Biochemist: A tryptophan lies among phenylalanines and methionines in the largely helical site of this target, a clostridial hydrocarbon binding protein with a V4R domain.

The target sequence is: MSNTNSIKLQRNWKNMILISHGFFHCWRQTVEETIGQQEAKKLVQRFWELVGQGTAEAYLKKNRDPDSVEDVVQAFARASEVMGETVRVEKDGEAVLLVHDACPWIDSYRDYGSPGQCQLGCDRWFGAAVEGISPRLRVETTACQAAGDQTCARRFTFIS

The starting minibinder, 63 residues long, is: NSAADYAIVAGYFFAAVKFAPSAEKVDETFDYLEELFKDSDNEDLKDFVRSARIIAKAFKDNL

A model of the two together, with the target as the first chain:
């Protein structure tokens, strides 16, 4: 009954993530083959910037507290978990850290031969998302698996 | 072609997660897909569509 539906949902969840990553990377590689790697990287950065802007809009529609760094980062963490990312949120004084211990994006970028583009796209997403949420919100990448680190880590601060 | 249908659903899922402004817009997208496949005898595909809606709505609901 509910146990069978839960097993199907878990299977479909994993397959949905896998297939959607393949869909993105096949399109990305097609663009790369057409206009070259350097121009394709610019389009990928713009793509993730647009996604980040859309995430900010969706966040703000939820009557969230954009003046709370922790509220913003917890929303990012919850959304990340839905997409199969293993994350944790840590406080560092007034700053808040979002740490990815495991992420299917680095895996799919590696599988499709462009591991370096993972950080490039992800940084544009976070930058656009925080800019769209609040002009006083800042994000800095302090570790990245694509650069050889054990985790990805982003440090969020609110400027006065 | 079954593989193409799964890819269609995954593409709509990706777009919904990344660009839909709300869980309500996710529901509209997946109402369309359920109608599109209503006469299919592929029950796994129909479950895939229902699963995609659940996951995409969870993404929006948790922001």
């Amino acid at each position: 009954m509910s146990n069978t539906n839960s097993i199907k949902l878990q299977r479909n969840w994993k397959n949905m993530i896998l297939i959607s990553h393949g869909f993105f990377h096949c399109w990305r590689q097609t663009v790369e083959e057409t206009i070259g790697q350097q121009e394709a990287k610019k389009l990928v950065q713009r793509f993730w910037e647009l996604v980040g802007q859309g995430t900010a809009e969706a966040y703000l529609k939820k009557n969230r507290d954009p003046d709370s760094v922790e509220d913003v980062v917890q929303a990012f963490a919850r959304a990340s978990e839905v997409m199969g990312e293993t994350v944790r949120v840590e406080k560092d004084g007034e700053a808040v850290l979002l740490v990815h211990d495991a992420c299917p994006w680095i895996d799919s970028y590696r599988d499709y031969g462009s591991p370096g583009q993972c950080q490039l796209g992800c940084d544009r997403w976070f930058g656009a998302a925080v800019e769209g949420i609040s002009p006083r919100l800042r994000v800095e990448t302090t570790a990245c698996q694509a650069a050889g680190d054990q985790t990805c880590a982003r440090r969020f601060t609110f400027i006065s | 072609n079954s593989a193409a249908d799964y890819a269609i659903v995954a593409g709509y899922f990706f777009a919904a997660v990344k660009f839909a402004p709300s869980a309500e817009k996710v529901d509209e997208t997946f109402d369309y897909l359920e109608e599109l496949f209503k006469d299919s005898d592929n029950e796994d595909l129909k479950d895939f569509v229902r699963s995609a809606r659940i996951i995409a709505k969870a993404f929006k609901d948790n922001l």

What kind of evidence do we have?

Structural biologist: Every structure and binding outcome here is a prediction, with no measured affinity behind it. Each variant is built on the best design so far, the incumbent, and compared with it.

Biochemist: Start with binder Phe59 to Tyr, in helix 3.

Structural biologist: The phenylalanine rests on target Ala79, Val82 and Met83. Predicted affinity increases, and this variant becomes the incumbent. Tyrosine keeps the same hydrophobic partners while adding a hydroxyl, so the contacts don't explain the gain.

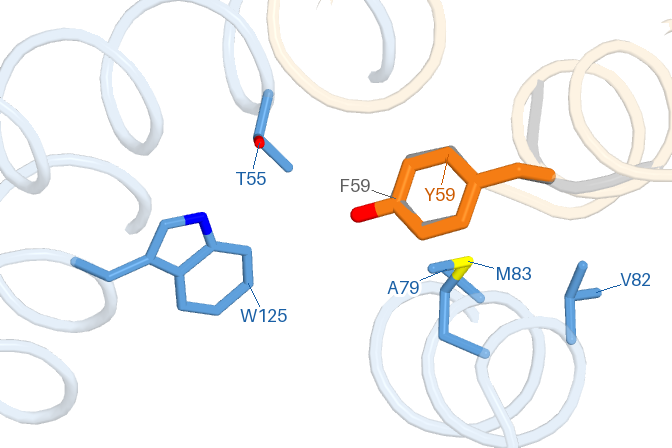
Binder Phe59 to Tyr near target Ala79, Val82 and Met83, with the old side chain gray, the new one orange and target residues blue. In every panel, a dashed line is a polar contact in that particular model; only those that persist from model to model count as bonds in the text.

Biochemist: What about Ser51 to Asp in the same helix?

Structural biologist: Serine touches target Asn12 and hydrogen-bonds to it. Predicted affinity is essentially unchanged, so serine stays. Aspartate preserves the bond and also reaches target Leu9; either small polar residue seems to serve.

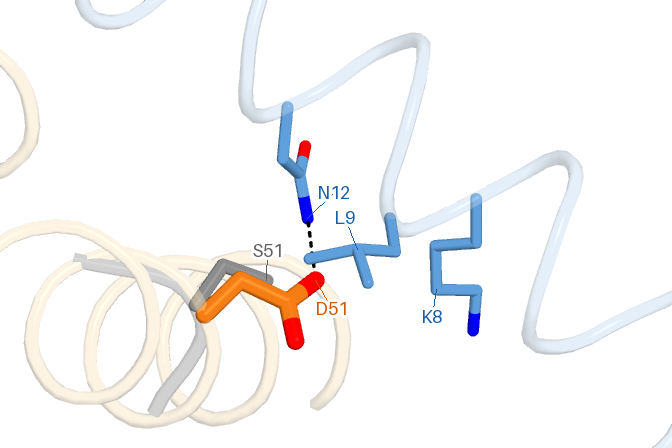
Binder Ser51 to Asp beside target Lys8, Leu9 and Asn12.

Biochemist: And Phe13 to Asn, Phe14 to Val and Pro21 to Arg together?

Structural biologist: In helix 1, Phe13 contacts target Met16, Ser20 and Met83, and Phe14 meets target Ser20, Phe24, Phe47 and Trp105. The loop's Pro21 touches target Lys61. The variant scores far below the incumbent, with no reliable binding mode. Stripping both rings from a hydrophobic surface is a plausible cause, though the mutations can't be separated.

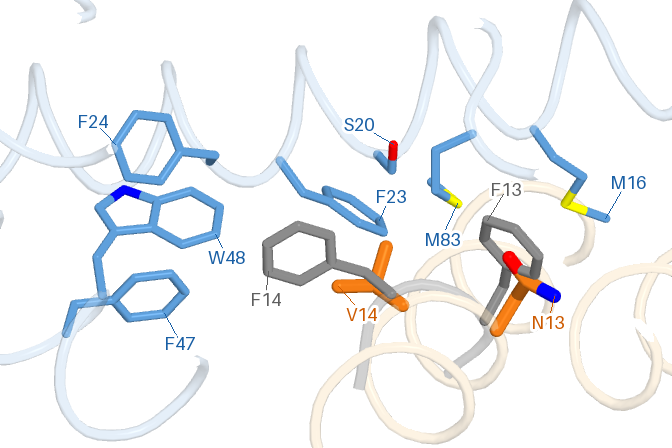
Binder Phe14 to Val and Phe13 to Asn, with target Met16, Phe24, Phe47 and Met83.

Biochemist: What does binder Ala58 to Leu do?

Structural biologist: This helix 3 alanine sits against target Val82. The modelled interaction is about as strong as before, and alanine is retained. Leucine finds no additional partner, which may be why its bulk adds little.

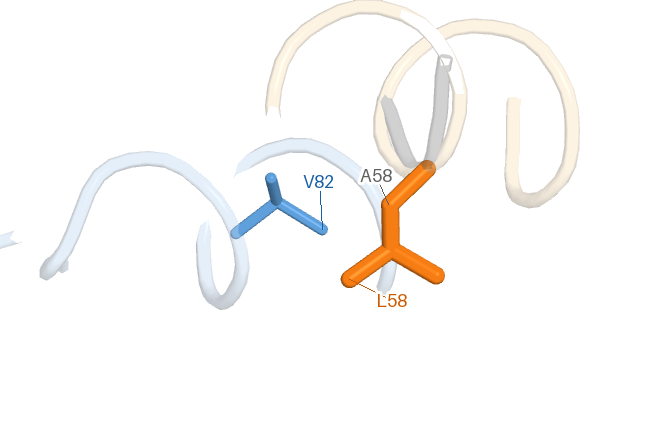
Binder Ala58 to Leu next to target Val82.

Biochemist: Take Ala10 to Leu, Phe14 to Tyr and Leu63 to Phe.

Structural biologist: Ala10 touches target Ile19, and Phe14 occupies its aromatic cluster. The terminal Leu63 lies on target Thr55, Ala58 and Tyr59, with a backbone hydrogen bond to target Arg64. Predicted affinity is much lower, and the binder's placement becomes uncertain. Each replacement is larger, so crowding somewhere is possible.

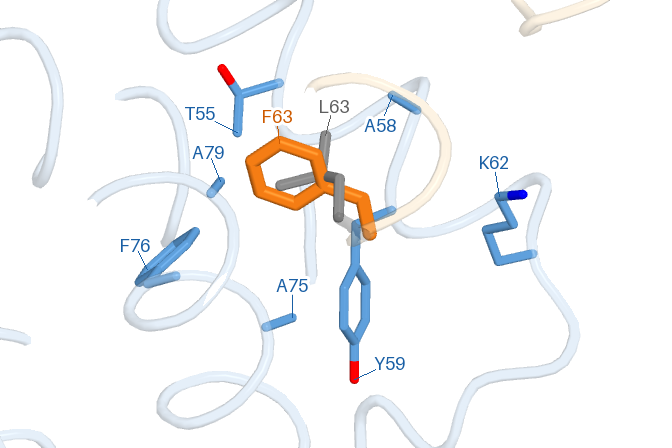
Binder Leu63 to Phe among target Thr55, Ala58, Tyr59 and Ala79.

Biochemist: Suppose Phe13 to Ala comes with Ala52 to Phe.

Structural biologist: Both original residues touch target Met16, Phe13 from helix 1 and Ala52 from helix 3; Phe13 also meets target Ser20 and Met83. The pair is predicted to diminish binding sharply, and no dependable complex emerges. A ring at 52 may not fill the space vacated at 13, or may itself clash.

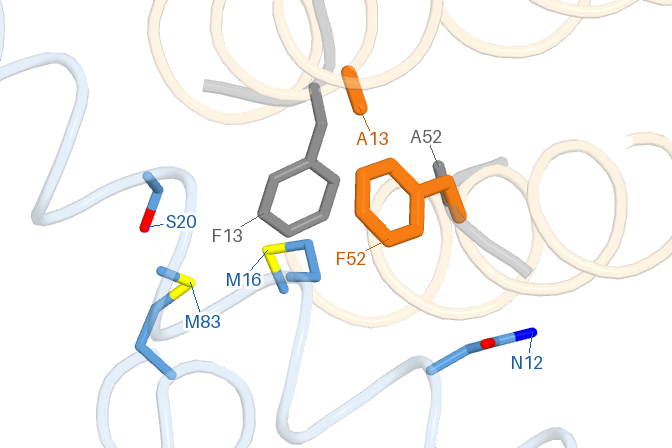
Binder Phe13 to Ala and Ala52 to Phe near target Met16 and Met83.

Biochemist: How about Gly11 to Ala, Ser51 to Asp and Lys60 to Val?

Structural biologist: Gly11 only grazes target Phe23, Ser51 bonds to target Asn12, and Lys60 brushes target Ala58 and Lys62. The modelled interaction gets stronger, and all three are carried forward. Ala11 now rests on Phe23, Asp51 again adds Leu9, and Val60 makes a backbone hydrogen bond to Lys62. Binder Pro21 gains target Ala58, while binder Val17 and Phe19 lose target Met83 and Leu50, respectively. Since Asp51 alone was neutral, the other mutations probably matter; alanine offers both a methyl for the ring and better helix propensity.

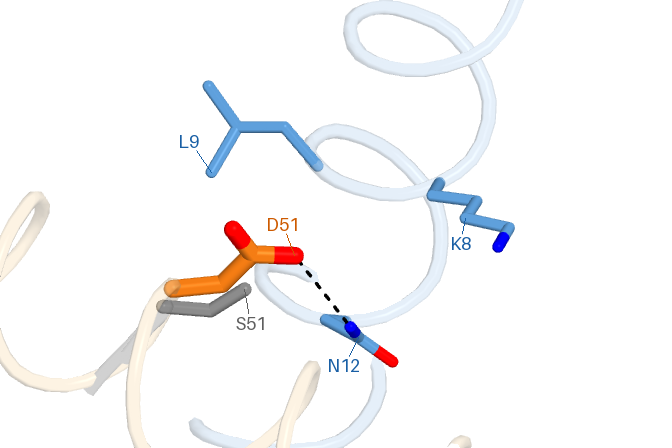
Binder Ser51 to Asp with target Lys8, Leu9 and Asn12.

Biochemist: What happens with Phe13 to Trp alone?

Structural biologist: The phenylalanine lies against target Met16 and Met83. Predicted affinity decreases, so it stays. Tryptophan keeps both and adds target Ile17 and Ser20, but contacts rearrange elsewhere: binder Phe14 trades target Phe24 for Trp48, and binder Leu63 leaves target Ala79. The bigger ring may unsettle its neighbours' fit.

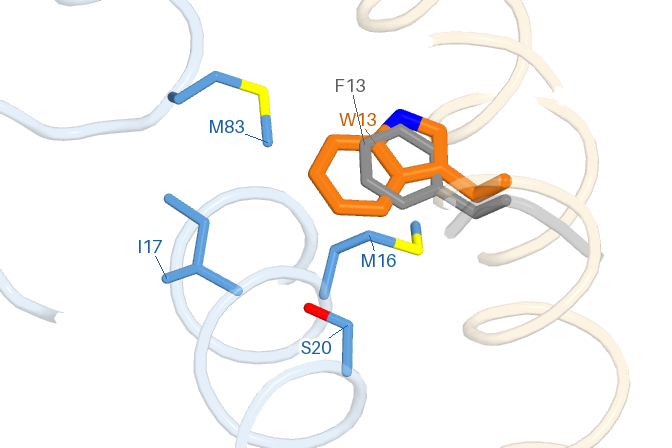
Binder Phe13 to Trp among target Met16, Ile17, Ser20 and Met83.

Biochemist: Consider Asp51 to Glu, Val60 to Tyr and Leu63 to Asp.

Structural biologist: Asp51 engages target Leu9 and Asn12, Val60 bonds to target Lys62, and Leu63 touches target Thr55, Ala58 and Ala79 while bonding to Arg64. This variant scores well below the incumbent. Glu51 keeps its partners, Tyr60 leans on Lys62, and Asp63 forms a salt bridge with Arg64. However, the binder shifts, and its Phe14 loses target Phe24, Phe47 and Trp105. The charge pair apparently cannot repay the lost hydrophobic packing.

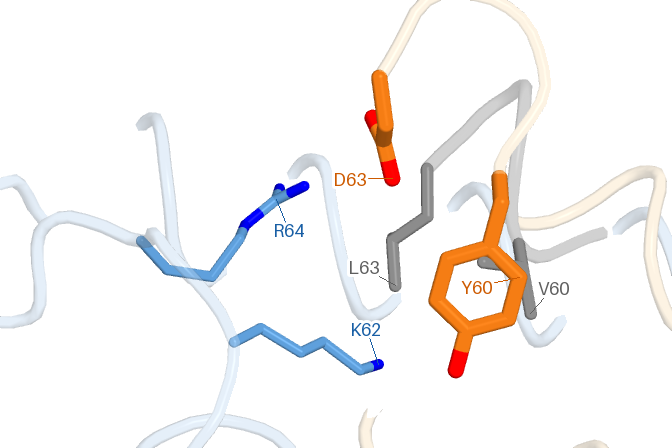
Binder Leu63 to Asp and Val60 to Tyr near target Lys62 and Arg64, with the old binder laid onto the new pose.

Biochemist: And Phe13 to His with Ile55 to Phe?

Structural biologist: Phe13 has its target methionines, and Ile55, in helix 3, contacts target Trp13. The modelled interaction gets much weaker, without a trustworthy docking arrangement. Histidine may be too polar for the methionines, or the new ring too bulky beside the tryptophan.

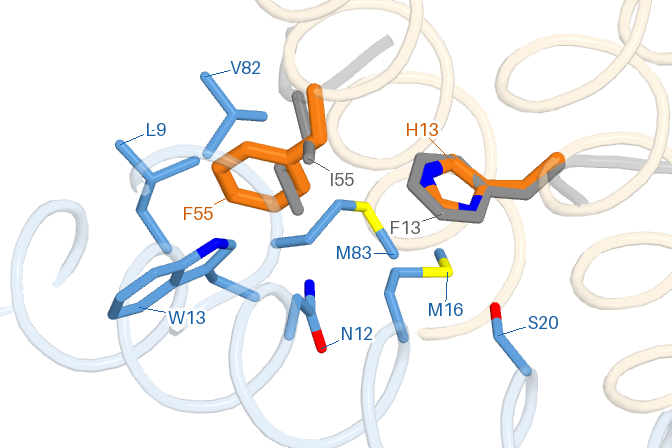
Binder Ile55 to Phe and Phe13 to His, with target Trp13, Met16 and Met83.

Biochemist: What of Lys18 to Ser plus Ala52 to Gly?

Structural biologist: Lys18, in helix 1, lies along target Trp48 and Val51; Ala52 touches target Met16. Together they are predicted to boost binding, giving a new incumbent. Ser18 keeps only Val51, and Gly52 hardly reaches Met16. Meanwhile binder Phe14 gains Trp48 and binder Val9 gains Met16. Smaller side chains may let helix 1 settle closer, though neither mutation can be credited individually.

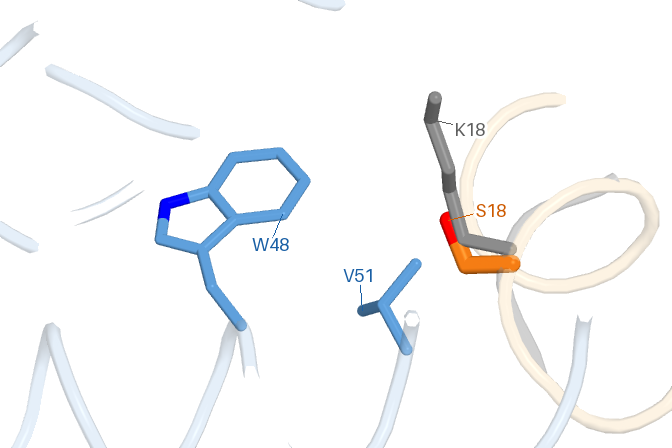
Binder Lys18 to Ser beside target Trp48 and Val51.

Biochemist: How do Tyr6 to Gly, Pro21 to Met and Leu63 to His fare?

Structural biologist: Tyr6 skims target Ile19, Pro21 touches target Ala58, and Leu63 holds its patch of target Thr55, Ala58 and Ala79. Predicted affinity decreases steeply. Gly6 and Met21 make no lasting target contact, and His63 keeps Thr55 and Ala79 but loses Ala58 and the Arg64 bond. Binder Val9 and Phe14 also give up their recent gains. Glycine might loosen the helix, or histidine might suit the patch poorly.

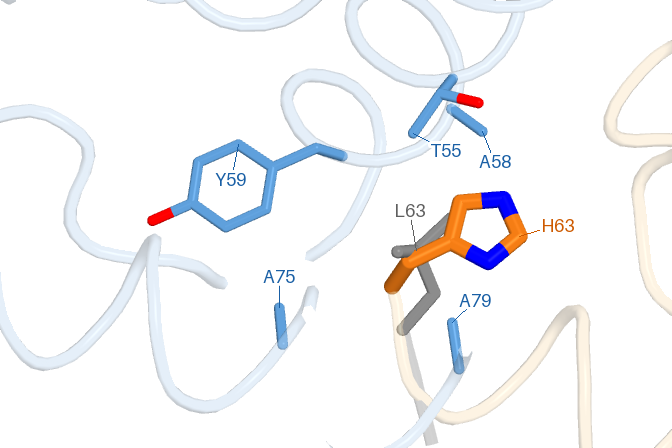
Binder Leu63 to His among target Thr55, Ala58, Tyr59 and Ala79.

Biochemist: What if Ser18 to Gln accompanies binder Tyr59 to Phe?

Structural biologist: Ser18 touches target Val51, and the tyrosine covers target Ala79, Val82 and Met83. The variant scores level with the incumbent, which stands. Gln18 keeps Val51, while Phe59 drops Val82. Given tyrosine's earlier advantage, either the mutations offset each other or the hydroxyl matters less in this background.

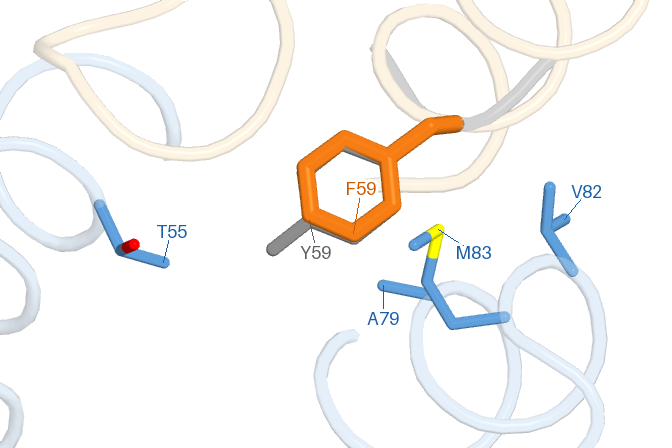
Binder Tyr59 to Phe near target Ala79, Val82 and Met83.

Biochemist: What about Phe48 to Leu by itself?

Structural biologist: This helix 3 ring spans target Asn12, Asn15 and Met16. Predicted affinity is far lower. Leucine loses Asn15, and binder Phe14 slips off target Ser20. Hydrophobicity alone seems insufficient here; the broad, flat ring probably covers this stretch of target helix better.

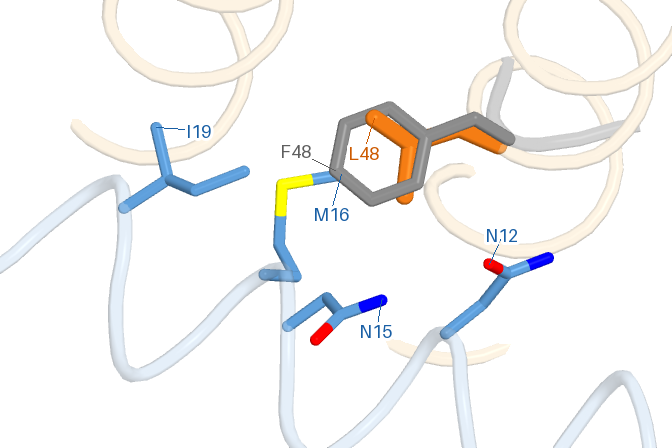
Binder Phe48 to Leu against target Asn12, Asn15 and Met16.

Biochemist: And Phe48 to Leu combined with Leu63 to His?

Structural biologist: Phe48 starts on those same residues, and Leu63 on target Thr55, Ala58 and Ala79. The combination is predicted to diminish binding greatly, leaving no convincing bound structure. Leu48 is costly alone, so histidine's share is unclear.

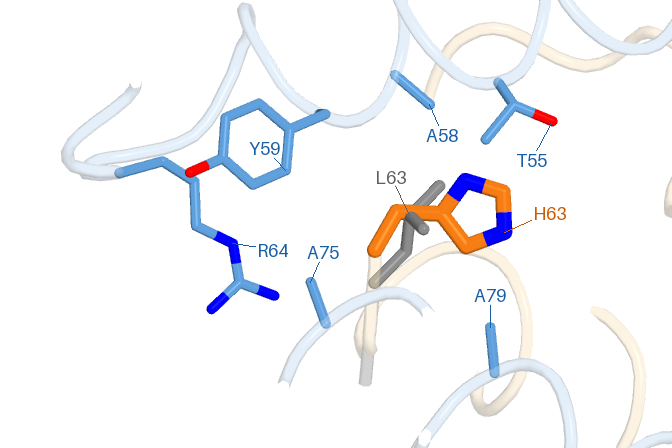
Binder Leu63 to His near target Thr55, Ala58, Arg64 and Ala79.

Biochemist: Take Ala20 to Val, Phe48 to Arg and Arg50 to Phe.

Structural biologist: The loop's Ala20 lightly touches target Gly54 and Glu57, Phe48 covers target Asn12, Asn15 and Met16, and Arg50 grazes target Lys8. The modelled interaction gets far weaker. Val20 and Phe50 find no stable partner, Arg48 scarcely reaches Asn12 and Met16, and binder Phe14 loses target Trp105. Removing the ring at 48 is again a likely contributor.

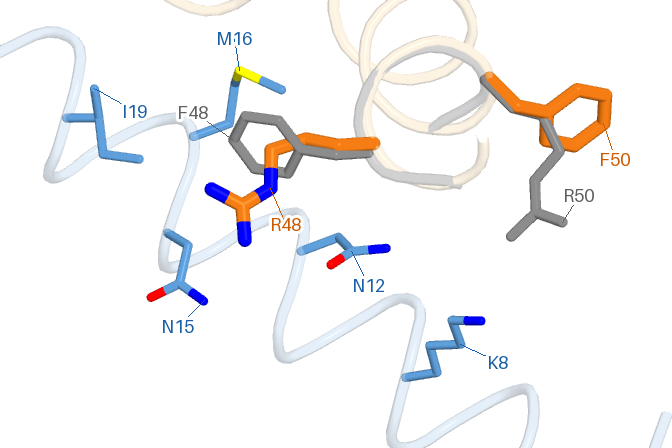
Binder Phe48 to Arg and Arg50 to Phe, with target Lys8, Asn12, Asn15 and Met16.

Biochemist: What about Tyr6 to Ile, Ala10 to Lys and Phe19 to Ile?

Structural biologist: Tyr6 brushes target Ile19, Ala10 sits against target Ile19 and Ser20, and the loop's Phe19 meets target Phe47. The variant scores far below the incumbent, and its position on the target is unresolved. Lysine may crowd alanine's spot, as leucine may have, but losing an aromatic pairing could also matter.

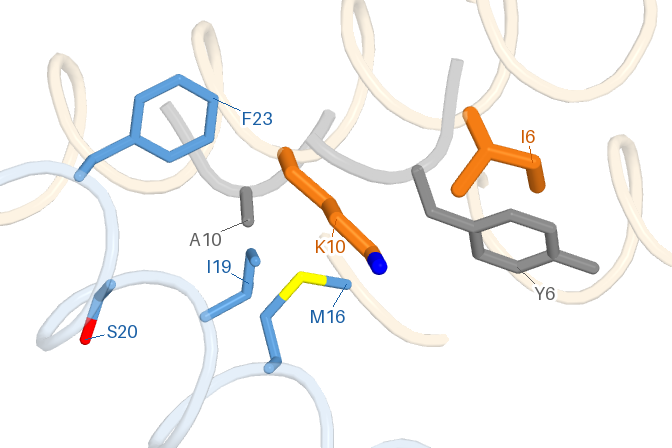
Binder Ala10 to Lys and Tyr6 to Ile near target Met16, Ile19, Ser20 and Phe23.

Biochemist: Which design comes out best overall?

Structural biologist: The one carrying Gly11 to Ala, Lys18 to Ser, Ser51 to Asp, Ala52 to Gly, Phe59 to Tyr and Lys60 to Val. Its predicted affinity is much higher than the starting design's, and its interface is confidently modelled.

Its sequence is: NSAADYAIVAAYFFAAVSFAPSAEKVDETFDYLEELFKDSDNEDLKDFVRDGRIIAKAYVDNL

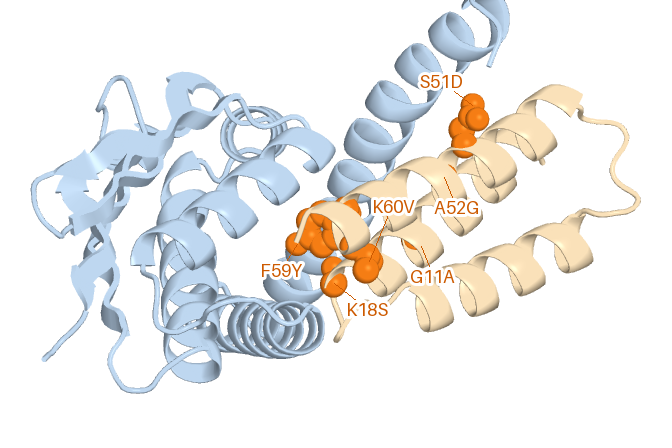
The final complex, with the target pale blue, the binder pale orange and side chains that differ from the start as orange spheres.

Biochemist: So what does this target want from a binder?

Structural biologist: The predictions favor aromatic anchors: binder Phe13 on target Met16 and Met83, Phe14 among target Phe24, Phe47, Trp48 and Trp105, and Phe48 across target Asn12, Asn15 and Met16. Single mutations support phenylalanine at 13 and 48; the case for 14 rests on contacts and combined changes. Binder position 59 suits an aromatic, preferably tyrosine, and Ile55 and Leu63 supply aliphatic packing.

Around these, the predictions lean toward small residues at binder positions 10, 11 and 52, although none is tested alone. Polar contacts complete the interface: binder Asp47 pairs with target Lys8, serine or aspartate at 51 bonds to target Asn12, and the binder's terminal backbone bonds to target Lys62, Arg64 and Arg78. The models argue against enlarging Phe13, removing the ring at 48, or trading hydrophobic anchors for polar or charged groups, even when a salt bridge results.